Q: The target is a phosphatidylglycerol/phosphatidylinositol transfer protein from Boletales: MYALTLLSTALLASAAFAQTYITAPTAGTTITAGSEITVQVTVGHGPVIWDEISVAIGLQSCPDGSCNPTNKYLGTILYKGPCILQPSGVGTDLFQNFTVTIPPSTPSGQAILGVANFYLKSIGYAPTLEVVNEKLNIA

The starting minibinder is: GKVSEKQFMQFMFDMAKLMQKFVAIQKKENAKGLGNQTFDQYYERFMKMVKKFLKKTYPKEVLPELIEMAEDIAKKFLKRYLKHQ

Folding the sequences together gives this model.
Amino acid sequence: MYALTLLSTALLASAAFAQTYITAPTAGTTITAGSEITVQVTVGHGPVIWDEISVAIGLQSCPDGSCNPTNKYLGTILYKGPCILQPSGVGTDLFQNFTVTIPPSTPSGQAILGVANFYLKSIGYAPTLEVVNEKLNIA
Amino acid sequence: GKVSEKQFMQFMFDMAKLMQKFVAIQKKENAKGLGNQTFDQYYERFMKMVKKFLKKTYPKEVLPELIEMAEDIAKKFLKRYLKHQ
Repeated sequence: MYALTLLSTALLASAAFAQTYITAPTAGTTITAGSEITVQVTVGHGPVIWDEISVAIGLQSCPDGSCNPTNKYLGTILYKGPCILQPSGVGTDLFQNFTVTIPPSTPSGQAILGVANFYLKSIGYAPTLEVVNEKLNIA
Repeated sequence: GKVSEKQFMQFMFDMAKLMQKFVAIQKKENAKGLGNQTFDQYYERFMKMVKKFLKKTYPKEVLPELIEMAEDIAKKFLKRYLKHQ
């Protein structure tokens, strides 16, 4: 049982463990179209030698409530460029804040905020593209 | 630019896979005692693989932008990968 659990984890690869989080805005937050918001991207799981390659942040509208997050695209790209992680002062988490503008033309209703984080995972420097998503409401 | 949002995301996934292939090749070469190339030699090898893939996969109109992005990614990747070998 214990050995089978370890083998199952190894067979599913580390892709089952997200290391990137969207810590602001909080999921379910209502955002005004056309406003500037802060997206906080947090990288957890200890003091690691991760080399950030790039980050992309996007917004996918789903005004009819049919939101299906995907790892295949982010919708309208709000940011693409470097990620310079900073210590949070709490634990070993690192973060960067990004100021992005929600397009004024964004339909009201549900939307998916997505972050694609491209980095070299510590130990072995494995190239990793991790996509994380959260739901927001657009007013 | 001229690169669509879908093309941008597909490109990022493609680059991750190309880098993973390169690392796999490097591991095989190291196991055979063949892994003593310079940064420039690895960069040229990797970028040859990337350009061949991009030319086959993407429309000609977006290639200059994608190649520029790939060169930036490749430099960051190889500097870090080779530093920690």

A: Every structure and binding outcome here is computed, and none is measured.

Q: The first step is E5->H + H84->V. The binder's E5, in helix 1, rests on target G75, T76 and I77, while its H84, in helix 3, hydrogen-bonds to target Y125. Is the pair tolerated without loss of affinity?

A: No, predicted affinity is lost, so the starting design remains the template, the best so far. No reliable bound structure emerges, and either mutation could be responsible.

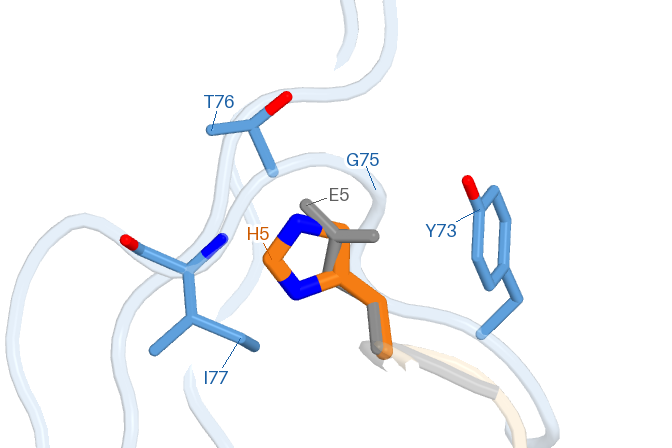
E5->H beside target Y73, G75, T76 and I77, with the old side chain gray, the new one orange and target residues blue. Each close-up shows one of several predicted models, with close polar atoms joined by dashes; the discussion ignores those that don't recur across predictions.

Q: In helix 1, binder K6 touches target Y73, and F8 touches target A56, I77 and K80. Does K6->H + F8->Y weaken the interaction?

A: No, the modelled interaction is essentially unaffected, and the template stays. H6 keeps Y73, while Y8 keeps A56 and K80 but loses I77. The retained ring probably does much the same job.

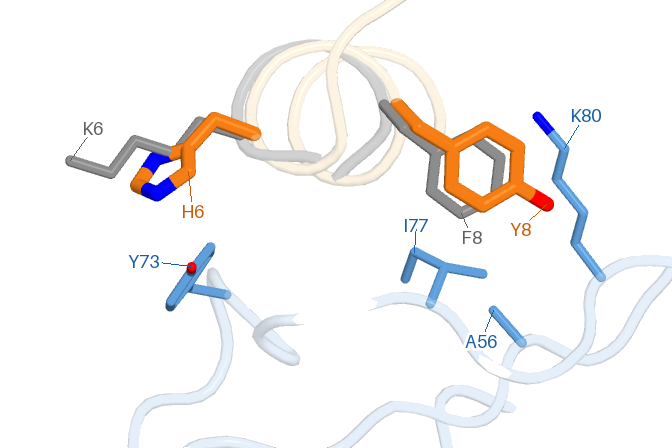
K6->H + F8->Y with target A56, Y73, I77 and K80.

Q: Binder F13, in helix 1, lies against target N71 and L129. R80, in helix 3, touches target L120, salt-bridges to D51 and hydrogen-bonds to E52's backbone. Is binding impaired by F13->Y + R80->Y?

A: No, predicted binding is preserved, though neither mutation is kept. Y13 adds a hydrogen bond to N71's backbone, while Y80 leans on target D51 and I53 without arginine's polar bonds. Gain and loss may cancel.

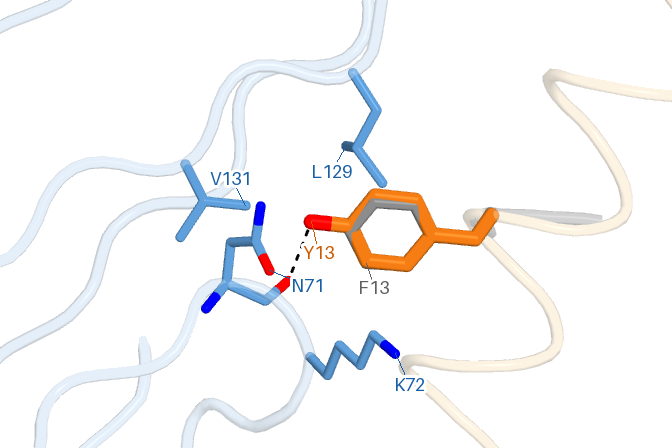
F13->Y with target N71, K72, L129 and V131.

Q: Is F8->Y alone, at the binder's contact with target A56, I77 and K80, an upgrade?

A: No, more of a predicted sidegrade, and the template stands. Y8 touches only target K80, so the contacts don't explain why it fares as well.

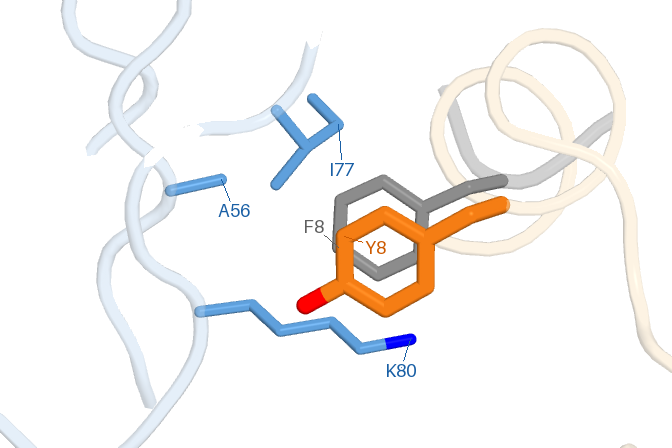
F8->Y with target A56, I77 and K80.

Q: In helix 3, binder I73 meets target I53 and F118, and F77 meets target L120. True or false: I73->L + F77->W would boost affinity.

A: False; computed affinity stays level, and the template is unchanged. L73 only grazes I53, while W77 still covers L120, plausibly standing in for the smaller ring.

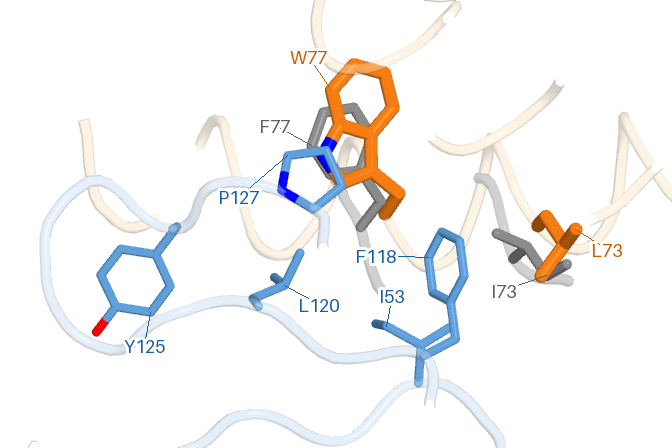
I73->L + F77->W with target I53, F118, L120, Y125 and P127.

Q: Binder M12, in helix 1, touches target F118, and K76, in helix 3, hydrogen-bonds to target I53's backbone. Is M12->I + K76->F tolerated?

A: No, predicted affinity falls and the pair is dropped. The binder has no dependable placement. Phenylalanine cannot make lysine's hydrogen bond, and branched isoleucine may fit poorly, but neither effect is isolated.

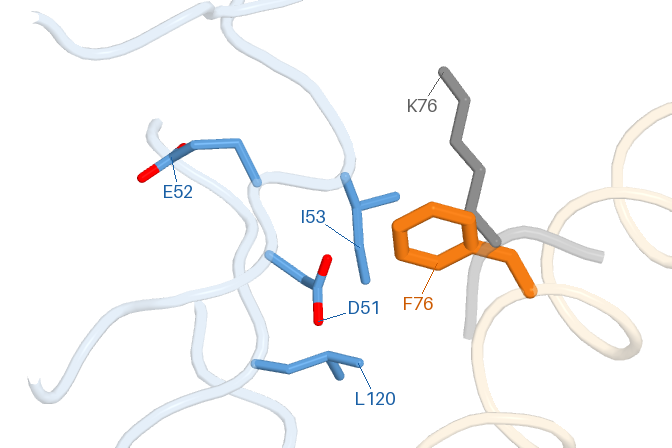
K76->F with target D51, E52, I53 and L120.

Q: Binder E5 lies along target G75 to I77, and F13 against target N71 and L129. Does E5->Y + F13->I weaken the interaction?

A: Yes, it weakens the predicted interaction, so the template holds. The bound arrangement is uncertain. A second setback involving E5 casts suspicion there, although F13 also loses its ring.

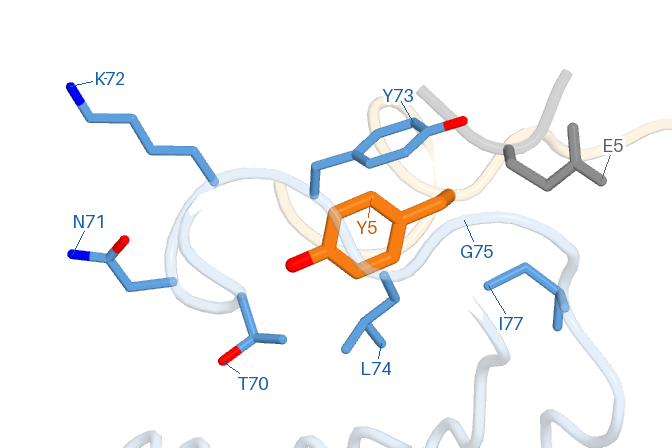
E5->Y with target T70 through G75 and I77.

Q: Binder M9, in helix 1, nestles among target K72, Y73, L74 and A116, and F77 touches target L120. Is binding impaired by M9->I + F77->Y?

A: Yes, predicted binding is impaired, and both are set aside. There are no trustworthy new contacts to read. Isoleucine may lack methionine's flexible reach, or tyrosine's hydroxyl may suit a greasy patch poorly.

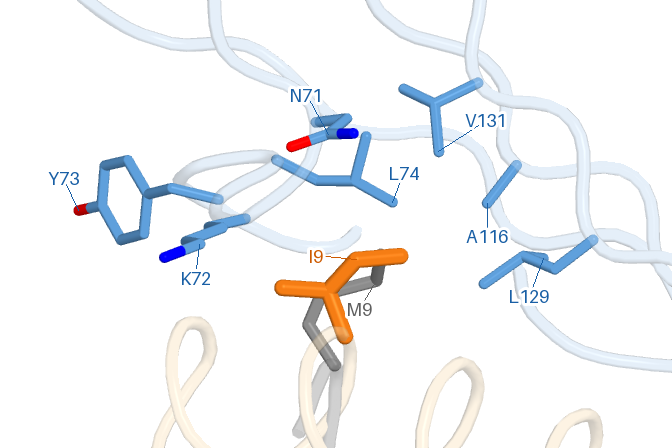
M9->I with target N71 through L74, A116, L129 and V131.

Q: Binder M19, in helix 1, touches target F118 and P127, and I73 touches target I53 and F118. Is M19->L + I73->L an upgrade?

A: Yes, a predicted upgrade, and it becomes the template. L19 keeps both partners and L73 keeps F118. Binder F77 gains P127 and H84 gains a hydrogen bond to target D51, while R80 leaves target L120. Helix 3 may settle better, though this step cannot credit either mutation.

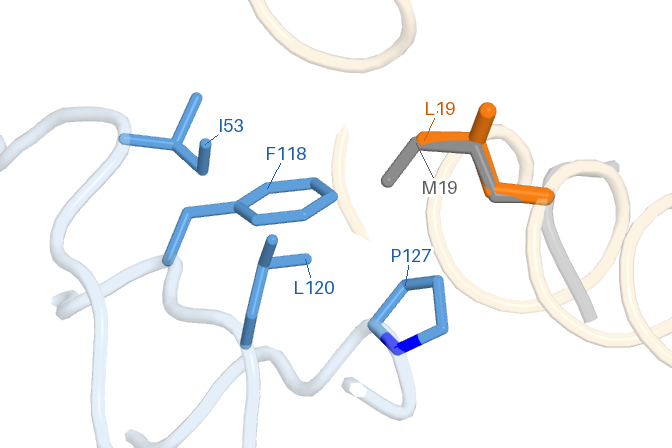
M19->L with target I53, F118, L120 and P127.

Q: Binder E5 now rests on target G75 and T76, and A16, also in helix 1, on target F118. True or false: E5->W + A16->F would boost affinity.

A: False; predicted affinity drops sharply, and the pair is discarded. No convincing complex forms in the prediction. Either bulky ring might crowd helix 1 away from the target.

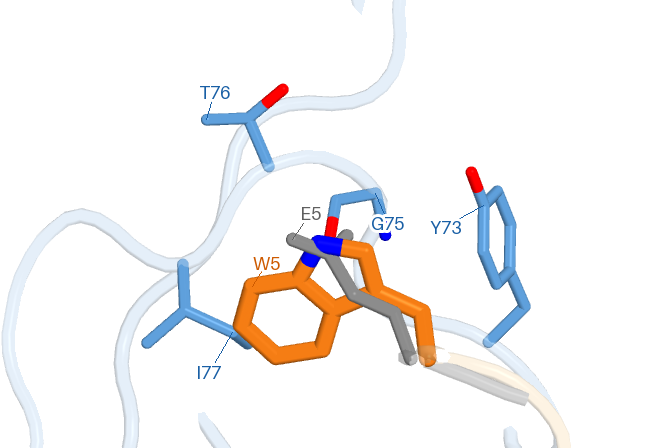
E5->W, laid onto the earlier design's pose, with target Y73, G75, T76 and I77.

Q: Binder K27, in helix 1, just brushes target G124, while E5 touches target G75 and T76. Is E5->Y + K27->H tolerated?

A: No, much of the expected affinity is lost, and the template stays. The binder's placement is unresolved, but K27's marginal contact makes the E5 mutation the likelier cause.

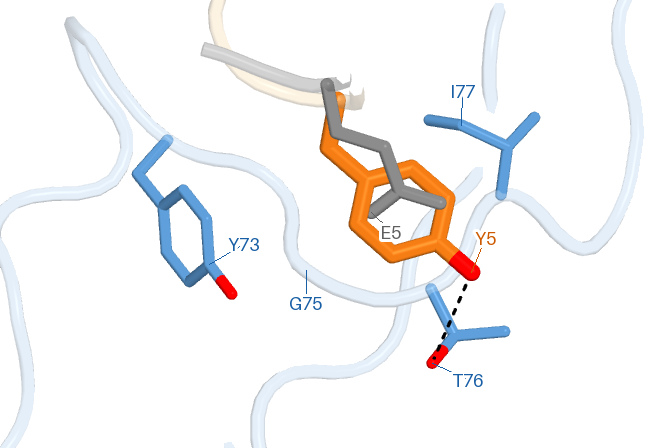
E5->Y with target Y73, G75, T76 and I77.

Q: Does E5->L alone, at that same contact with target G75 and T76, weaken the interaction?

A: Yes, it greatly weakens the modelled interaction, so E5 stays. Again no reliable complex emerges, but now one mutation is responsible. This spot, where a target loop meets a strand, seems to prefer glutamate's polar tip to a hydrophobic one.

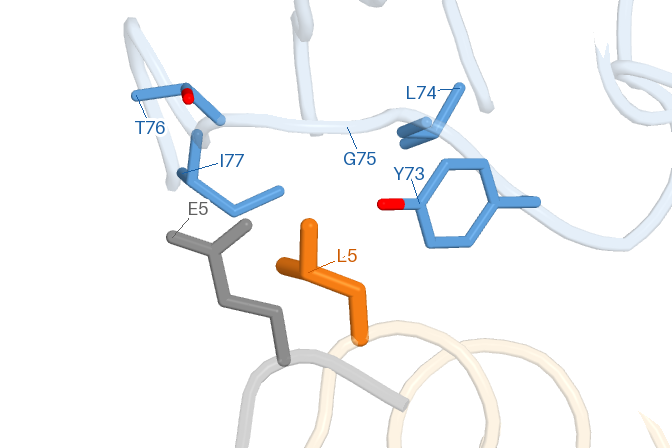
E5->L with target Y73 through I77.

Q: Binder H84 lies against target Y125 and hydrogen-bonds to both it and D51. Is binding impaired by H84->D?

A: Yes, it is predicted to be impaired, and H84 is retained. D84 keeps the Y125 contacts but loses the bond to D51, probably because two negative side chains repel.

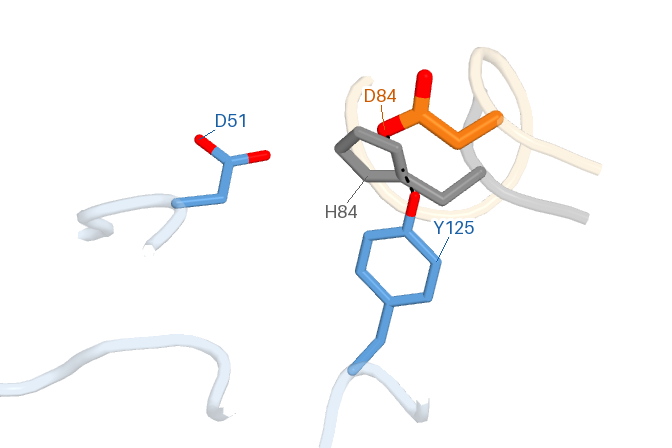
H84->D with target D51 and Y125.

Q: Binder Y81, in helix 3, sits against target Y125, and E5 against target G75 and T76. Is E5->N + Y81->Q an upgrade?

A: No, a predicted downgrade, leaving the template as it is. N5 hydrogen-bonds to G75's backbone and touches target I77, while Q81 hardly reaches Y125. Losing the aromatic contact, or glutamate's length and charge, could explain it.

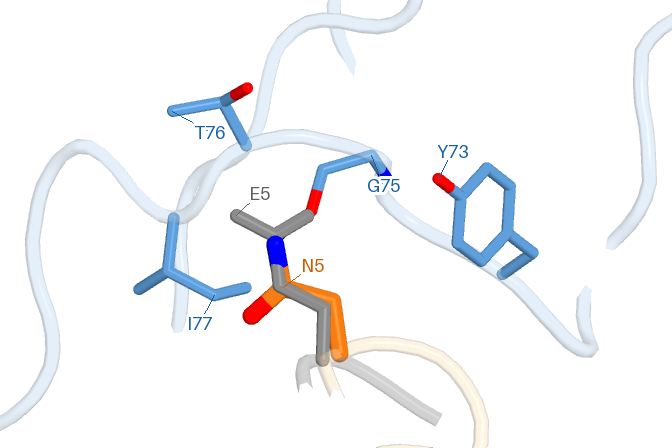
E5->N with target Y73, G75, T76 and I77.

Q: Binder L19 touches target F118 and P127. True or false: reverting it with L19->M would boost affinity.

A: True, predicted affinity rises greatly, making this the template. M19 has the same partners, binder M12 gains target L129, and E5 trades target T76 for Y73. These shifts hardly explain so large a gain, though flexible methionine may fit more easily. Only I73->L now separates the template from the start, so it earns the credit for the earlier improvement, and F77->W apparently masks its benefit.

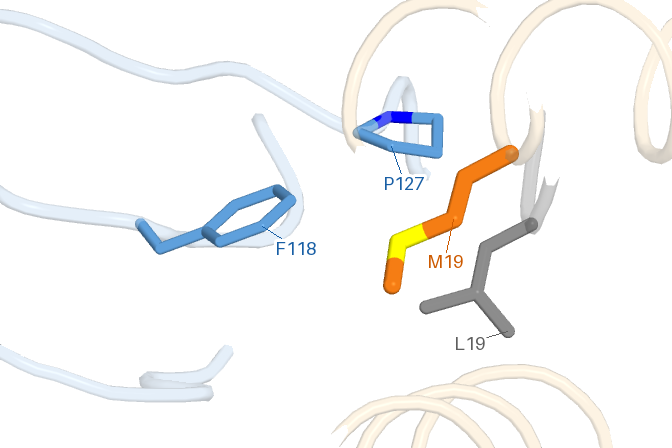
L19->M with target F118 and P127.

Q: Binder A16 touches target F118. R80 touches target D51 and I53 and hydrogen-bonds to E52's backbone. Is A16->L + R80->K tolerated?

A: Yes, and computed affinity even improves, so both enter the template. L16 spans target F118, P127, T128 and L129. Binder K80 touches D51 and E52 and keeps the backbone bond, and E5 gains one to target T76. Leucine plausibly fills space that alanine leaves empty, but its share isn't isolated.

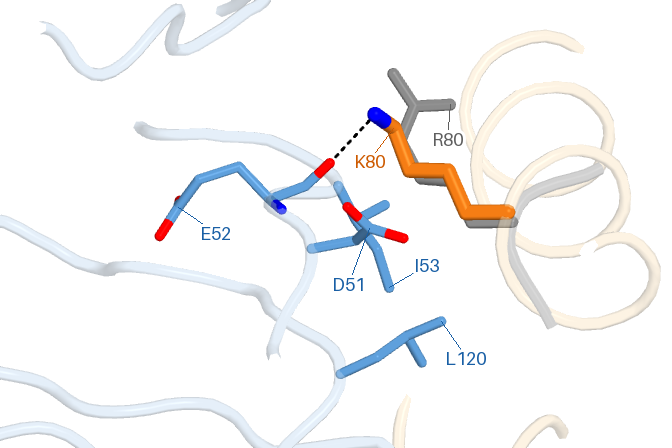
R80->K with target D51, E52, I53 and L120.

Q: Binder K6 skims target Y73, and L16 covers target F118 and P127 to L129. Does K6->S + L16->F weaken the interaction?

A: Yes, the predicted interaction is far weaker, and neither is kept. Both positions retain their partners, so the contacts don't explain it. Phenylalanine may be too bulky, or serine may destabilize the helix.

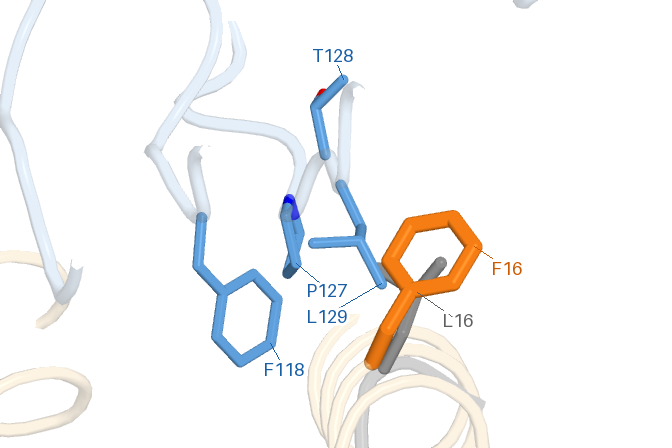
L16->F with target F118, P127, T128 and L129.

Q: Which design ranks best overall?

A: The one carrying A16->L + I73->L + R80->K, which has a confidently modelled interface and is predicted to bind far better than the start: GKVSEKQFMQFMFDMLKLMQKFVAIQKKENAKGLGNQTFDQYYERFMKMVKKFLKKTYPKEVLPELIEMAEDLAKKFLKKYLKHQ

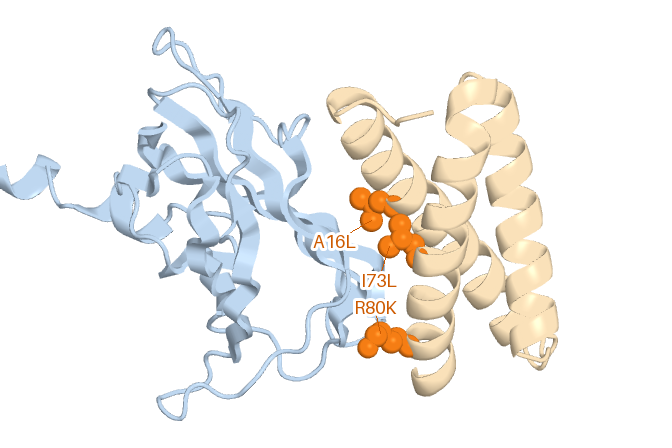
The final complex, with the target pale blue, the binder pale orange and the side chains changed by A16->L + I73->L + R80->K as orange spheres.

Q: What does this target want from a binder?

A: The predictions favor hydrophobic cover over target F118, L120, P127 and L129. Leucine at binder position 73 and methionine at 19 have the clearest support, alongside L16, M12, F13 and F77. Binder F8, where tyrosine also serves, and M9 extend that surface, and Q20 hydrogen-bonds to target P127's backbone.

At one edge they favor glutamate at binder position 5, hydrogen-bonding to target Y73 and T76. At the other, binder K80, K83 and H84 offer positive charge or hydrogen bonds to target D51, while the rings of Y81 and H84 meet target Y125.

They disfavor leucine at binder positions 5 and 19 and aspartate at 84. Every variant replacing E5 ranks lower, as do both with phenylalanine at 16, though most of that evidence comes from paired mutations.